Substitutions in a nanobody against a bacterial DUF2007 domain-containing protein

The target was a bacterial DUF2007 domain-containing protein: MDEKLVTISTHGTIMDAEIEKSLLESEGIEGFIRNLFANALYPGLLGEVELQVREEDVEKALVALGR

The starting nanobody, numbered sequentially along the chain, was: QVQLQESGGGLVQAGGSLRLSCAASGNISSILRIGWYRQAPGKERELVASIWRSGLKLYADSVKGRFTISRDNAKNTVYLQMNSLKPEDTAVYYCAALVLYSIGGRLYVRGDFNYWGQGTQVTVSS

Here is the predicted structure of the unmutated complex.
Amino acid sequence: MDEKLVTISTHGTIMDAEIEKSLLESEGIEGFIRNLFANALYPGLLGEVELQVREEDVEKALVALGR
Amino acid sequence: QVQLQESGGGLVQAGGSLRLSCAASGNISSILRIGWYRQAPGKERELVASIWRSGLKLYADSVKGRFTISRDNAKNTVYLQMNSLKPEDTAVYYCAALVLYSIGGRLYVRGDFNYWGQGTQVTVSS
């Protein structure tokens, strides 16, 4: 089964992404963090920390985030 | 990649009704949400009503009980039935779509609506 992940937000640090991921999980939605540059020590400069959800969860996630 | 065509605007007296249509074409399978926005002169654009792919409907407080959003999937068309119209409903009404993007095999959604129709004028006279 090929599940597709959808990036719903980007963050300057892993910490900010984890905060939003925790919000999703409190609503029963699994979040996944993709860190393109593994830049926890250099937040914001080197790129994007992406928060992702399964395609089937995109609507629920956006509603949960007030978006 | 998604085209939206509004219709149904016009001039109506207070207390009257209008039905707006938003016909979607192109890559319609990528549409997650269709919304109706309005903008009166000198005011910011505001979301009036929206319908998610799932059928979940949302309304602005100012129109609850008076406006109804609905969808005909066979025609790829979203409707806004506007009843009990008031002069303050006067605005240009825009249909907008939130879509799922694919870039390099990766899927994204942006937080705001990405495709807009041309707008249709609704004028409610006293």

All structures and binding effects described here were computed, and none was measured.

Trial 1 changed Leu98 to Val in the nanobody's CDR3, and the variant was a poorer predicted binder. Leu98 had only grazed the target's helical Leu62, and the shorter valine made no lasting contact, which suggested that even this marginal hydrophobic reach was useful. The starting design remained the template, the best design so far and the basis for the next trial.

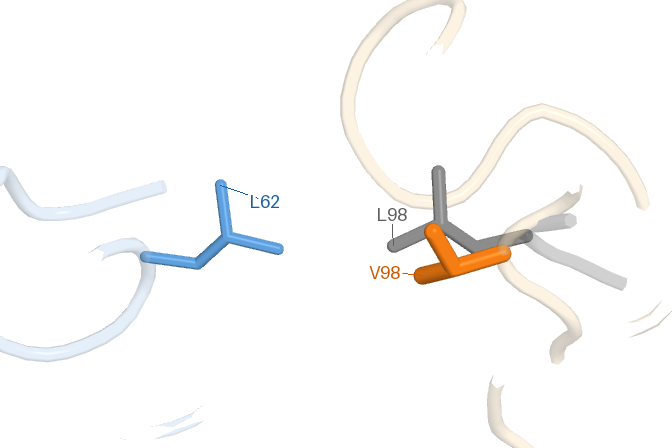
Leu98 to Val beside target Leu62, with the old side chain gray, the new one orange and target residues blue. Here and below, any dashes link polar atoms that lie close in one sampled model; only those that persist from model to model count as bonds in the text.

Trial 2 combined Leu32 to Ile in CDR1 with Arg106 to Lys and Tyr108 to Lys in CDR3. The set was expected to hurt and was dropped. Lys106 stayed near the like-charged target Arg34, while the salt bridge to target Glu50 passed from position 106 to Lys108. Tyrosine's packing against target Thr7 disappeared, a plausible cost. Ile32 added a faint touch on target Leu62, and binder Leu58 met target Val63.

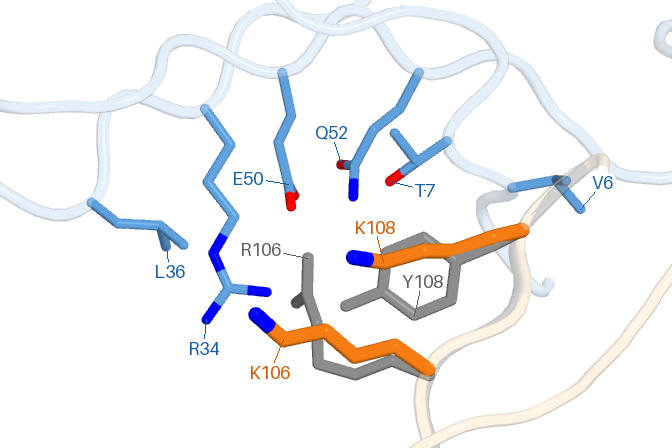
Arg106 to Lys and Tyr108 to Lys near target Thr7, Arg34 and Glu50.

Trial 3 changed Leu58 to Phe in CDR2 and Gly111 to Glu in CDR3. This design was predicted to bind better and became the template. Glycine had scarcely reached the target's terminal Arg67, whereas glutamate lay against it and formed a salt bridge. Neither residue at binder position 58 held a stable contact, so the charge pair was the likelier explanation, although the substitutions were not tested apart.

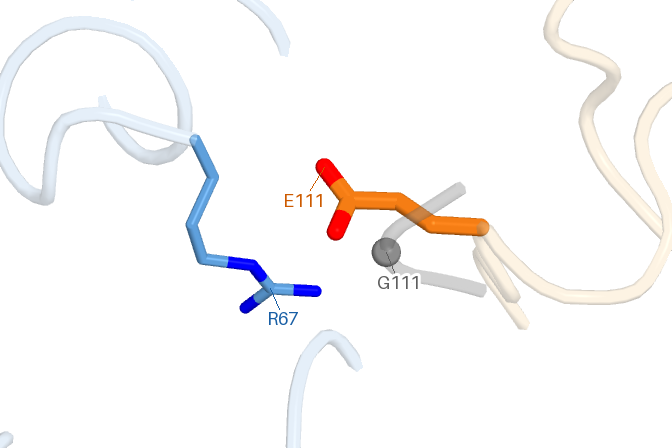
Gly111 to Glu beside target Arg67.

Trial 4 introduced Arg53 to Lys in CDR2, together with Arg106 to Tyr and Tyr108 to Phe. The result was a better predicted binder, and all three were carried forward. Tyr106 removed a positive charge from beside target Arg34, hydrogen-bonded to target Thr7 and Glu50, and rested against that glutamate. Relief of repulsion may have contributed. Phe108 preserved the packing on target Thr7, and Lys53 brushed target Glu59. Binder Ser54 and Arg110 gained backbone hydrogen bonds to target Glu59 and Arg67, respectively, while binder Glu111 lost its salt bridge.

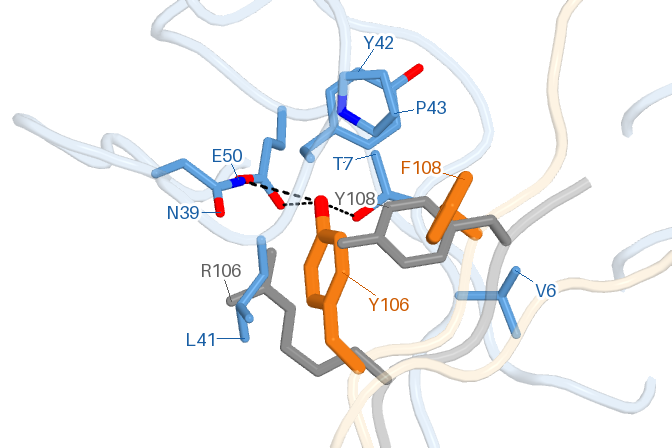
Arg106 to Tyr and Tyr108 to Phe among target Thr7, Tyr42 and Glu50.

Trial 5 changed Leu32 to Lys, Ser54 to Thr in CDR2 and Arg110 to Gln in CDR3. The variant was predicted to bind far worse and was discarded. It could not be placed reliably on the target, so its contacts could not be read. In the template, these positions had supplied a light touch on target Val58 and hydrogen bonds to target Glu59 and Arg67.

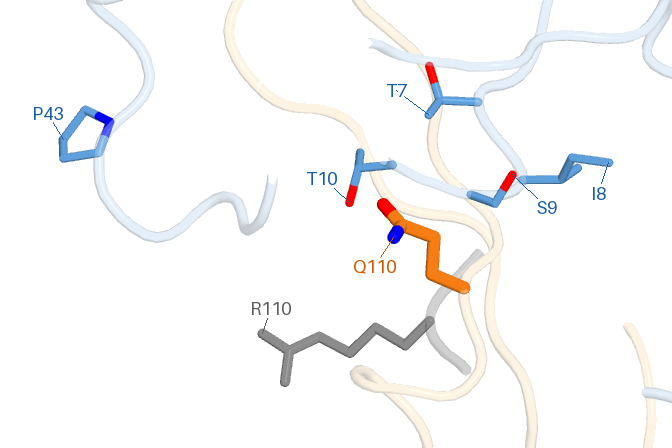
Arg110 to Gln near target Thr7, Ile8, Ser9 and Thr10.

Trial 6 reverted Phe58 to Leu and Phe108 to Tyr and added Asn114 to Met in CDR3. Predicted binding was about the same, and the template was kept. Binder positions 58 and 114 held no persistent contact, and either ring at 108 lay against target Thr7. Binder Tyr106 lost its hydrogen bonds and Ser54 its backbone bond. New packing may have compensated, with Tyr106 against target Arg34 and binder Val109 against target Ile8 and Leu62.

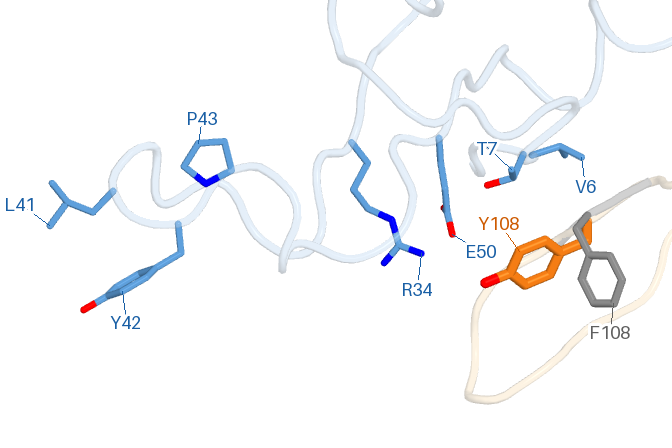
Phe108 to Tyr near target Val6, Thr7 and Tyr42.

Trial 7 paired Ser54 to Leu with Ile103 to Asn in CDR3. The pair was expected to hurt greatly and was not retained. Leu54 kept the backbone hydrogen bond to target Glu59 but set a nonpolar side chain against the acid where serine's hydroxyl had bonded. Binder Arg110 also lost its bond to target Arg67. Position 103 had no stable contact in either form, making the missing hydroxyl the more likely cause.

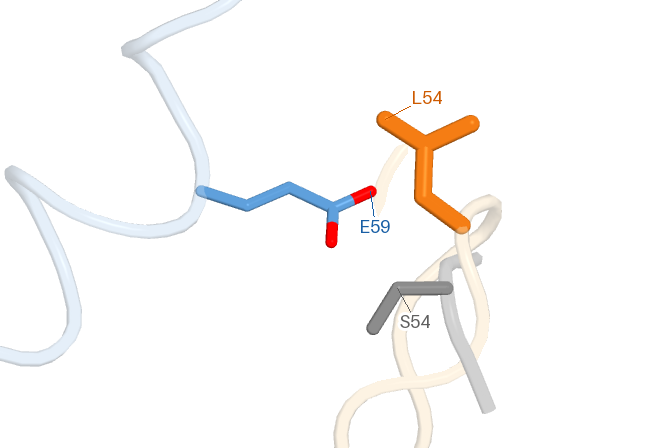
Ser54 to Leu beside target Glu59.

Trial 8 changed Trp52 to Val in CDR2, along with Leu100 to Gly and Tyr106 to Arg in CDR3. This gave a far poorer predicted binder, and the template stood. No dependable model of the complex emerged. Trp52 had covered target Glu59, Leu62 and Val63, and Leu100 had spanned target Val6 and Glu55. Shrinking both presumably removed much of the buried surface, although the loss of Tyr106 could also have contributed.

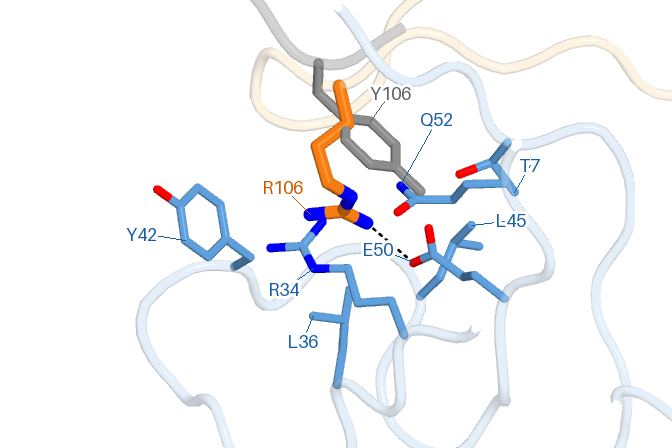
Tyr106 to Arg near target Thr7, Arg34 and Glu50.

Trial 9 made the single substitution Ser54 to Asp, which was predicted to bind worse and was set aside. The hydrogen bonds to target Glu59 gave way to a close approach of negative charges. Binder Val109 gained packing on target Ile8, while binder Leu100 lost it on target Glu55. With position 54 isolated, the result supported a preference for a small hydrogen-bond donor opposite the glutamate.

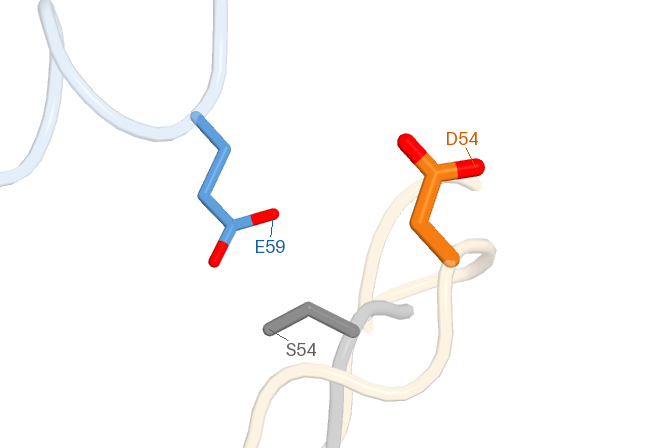
Ser54 to Asp beside target Glu59.

Trial 10 changed Lys53 to Val in CDR2 and Leu107 to Phe in CDR3. Together they were expected to hurt, and neither was kept. The local contacts did not explain this: Val53 still skimmed target Glu59, and Phe107 retained the packing on target Lys4 and Val6 and the backbone pairing with target Thr7. The cost may have been indirect, since binder Ser54 lost its backbone hydrogen bond and binder Leu100 its packing on target Glu55.

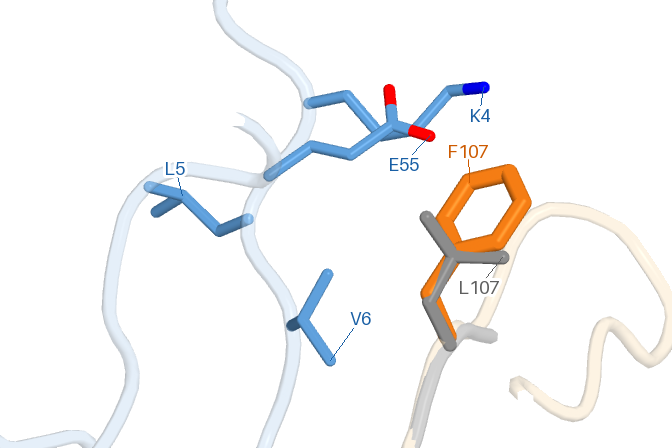
Leu107 to Phe among target Lys4, Leu5, Val6 and Glu55.

Trial 11 combined Leu32 to Gly with Phe108 to Pro. The design was a much poorer predicted binder and was dropped. Its placement on the target was uncertain. Phe108 had sat between binder Leu107 and Val109, whose backbones paired with target Thr7, so proline may have distorted that strand-like segment. Glycine may also have loosened CDR1 near target Val58.

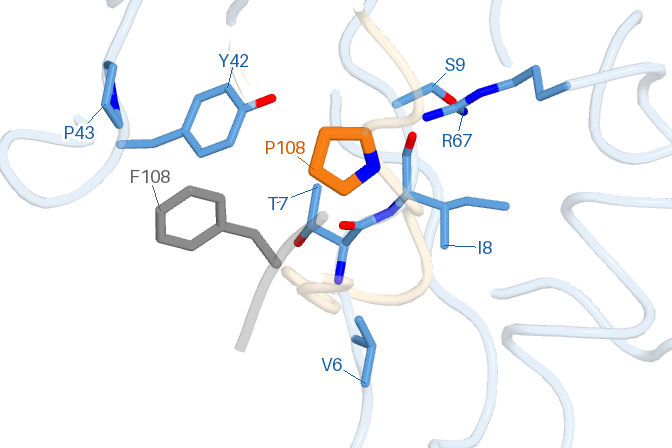
Phe108 to Pro, with the variant laid onto the template's pose, near target Val6, Thr7 and Ile8.

Trial 12 changed Tyr106 to Arg, Phe108 to Met and Arg110 to Gly. The variant was predicted to bind worse, leaving the template in place. Met108 still lay against target Thr7, and Gly110 kept the backbone bond to target Arg67. Arg106 exchanged tyrosine's hydrogen bonds for a salt bridge with target Glu50 but returned a positive charge to the side of target Arg34, which may have outweighed the new attraction.

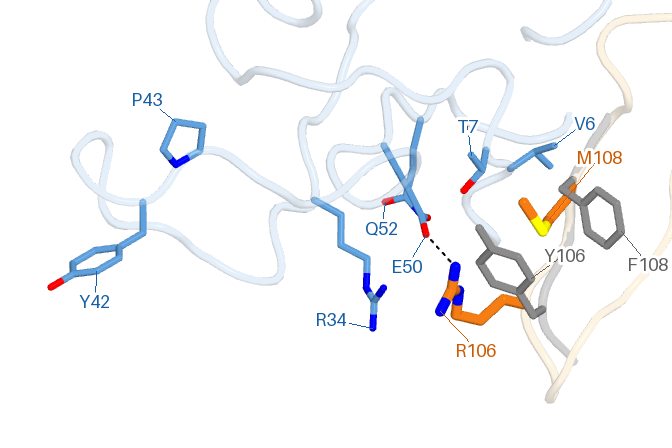
Tyr106 to Arg and Phe108 to Met near target Thr7, Arg34 and Glu50.

Trial 13 brought together Ser54 to Asp, Leu98 to Tyr and Glu111 to Pro. The combination was expected to hurt severely and was discarded. Tyr98 and Pro111 made fuller contact with target Leu62 and Arg67, respectively, but Asp54 again faced the like-charged target Glu59, and binder Arg110 lost its backbone bond. The drop exceeded that for Asp54 alone, suggesting a further cost from one or both companions despite their closer packing.

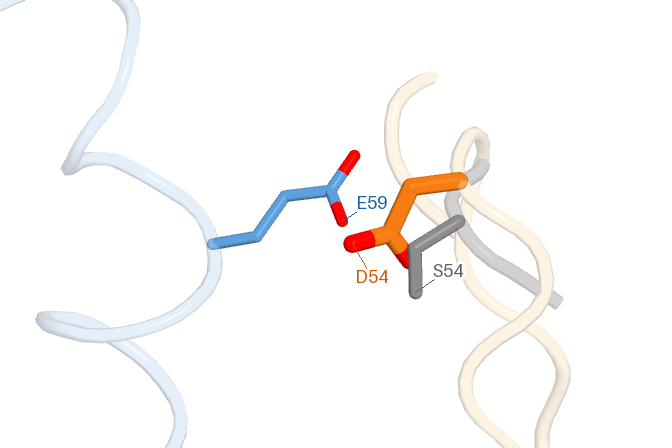
Ser54 to Asp opposite target Glu59.

Trial 14 changed Ser54 to Thr and Leu56 to Met in CDR2, plus Phe108 to Ile. It yielded a poorer predicted binder and was not carried forward. Thr54 kept the side-chain hydrogen bond to target Glu59 but lost the backbone one. Met56 reached target Glu59 as well as Val63, and Ile108 still met target Thr7. Binder Ile103 gained packing on target Tyr42 and binder Glu111 regained its salt bridge, while binder Leu100 lost its packing on target Glu55 and binder Arg110 its backbone bond. These mixed changes pointed to no single cause.

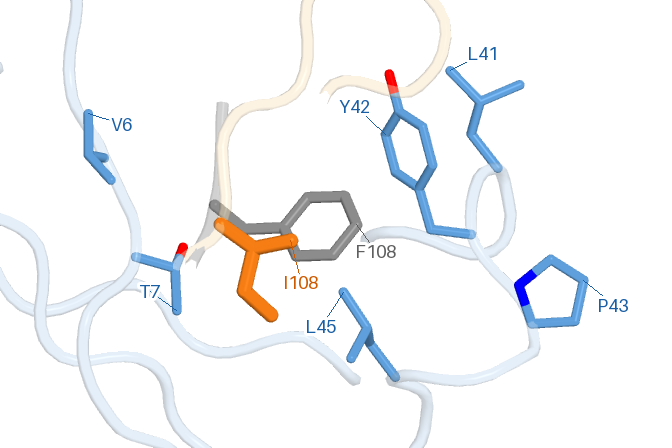
Phe108 to Ile near target Val6, Thr7 and Tyr42.

Trial 15 introduced Tyr106 to Glu, Arg110 to Ser and Asn114 to Met. The variant was predicted to bind about as well as the template, which was retained. Glu106 traded hydrogen bonds with target Thr7 and Glu50 for a salt bridge with target Arg34, apparently another workable fit to this patch of mixed charge. Ser110 lost the bond to target Arg67, and Met114 made no lasting contact. Added packing by binder Val109 and Glu111 may have balanced that loss.

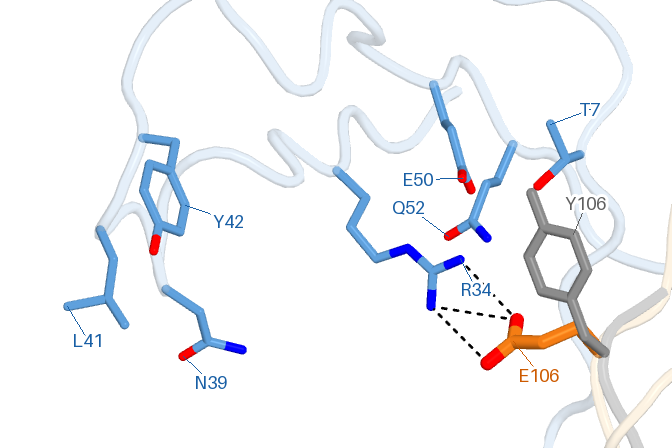
Tyr106 to Glu near target Thr7, Arg34 and Glu50.

Trial 16 changed only Tyr101 to His in CDR3. The substitution was expected to help and entered the template. Neither side chain engaged the target steadily, and binder Arg110 lost its backbone bond to target Arg67, so the contacts did not account for the gain.

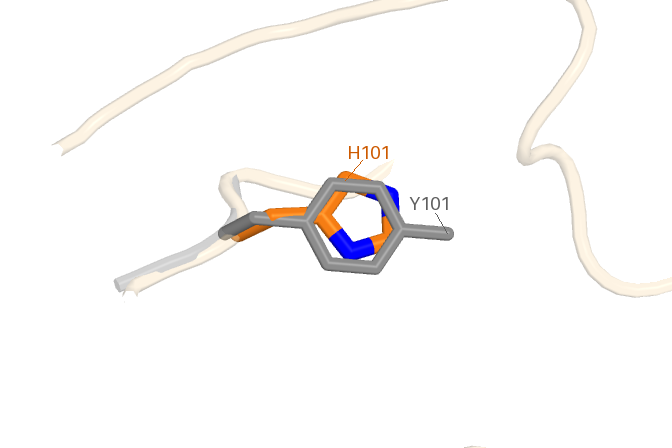
Tyr101 to His, with no target residue close enough to be drawn.

The design from trial 16 was the best overall and a far better predicted binder than the start. It carried Arg53 to Lys, Leu58 to Phe, Tyr101 to His, Arg106 to Tyr, Tyr108 to Phe and Gly111 to Glu. In its confidently modelled interface, binder Glu111 again formed a salt bridge with target Arg67, whose backbone also accepted a hydrogen bond from binder Arg33.

The final sequence was: QVQLQESGGGLVQAGGSLRLSCAASGNISSILRIGWYRQAPGKERELVASIWKSGLKFYADSVKGRFTISRDNAKNTVYLQMNSLKPEDTAVYYCAALVLHSIGGYLFVREDFNYWGQGTQVTVSS

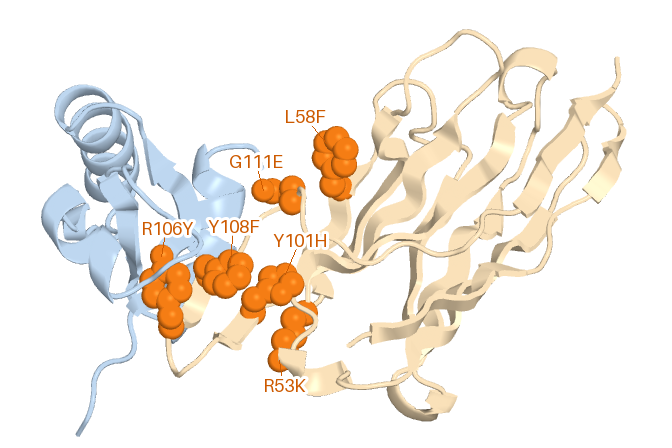
The final complex, with the target pale blue, the binder pale orange and side chains that differ from the start as orange spheres.

The predictions favored a binder that held the target's strand at Val6 and Thr7 together with its helix at Glu59, Leu62 and Val63. On the strand, this meant backbone pairing through binder Leu107 and Val109, an aromatic ring at 108 and hydrophobic packing from Leu100. On the helix, it meant the binder's broad Trp52, leucine at 56 and 98, and the small hydroxyl of Ser54. Tyrosine or glutamate suited binder position 106, and glutamate at 111 complemented target Arg67, though these preferences came from combined substitutions. Histidine at 101 was favored for reasons left unclear. The predictions argued against an acid at 54 and a shortening to valine at 98. Less directly, they disfavored larger side chains at 54, positive charge at 106, proline within the paired strand, and shrinking the binder's Trp52 and Leu100.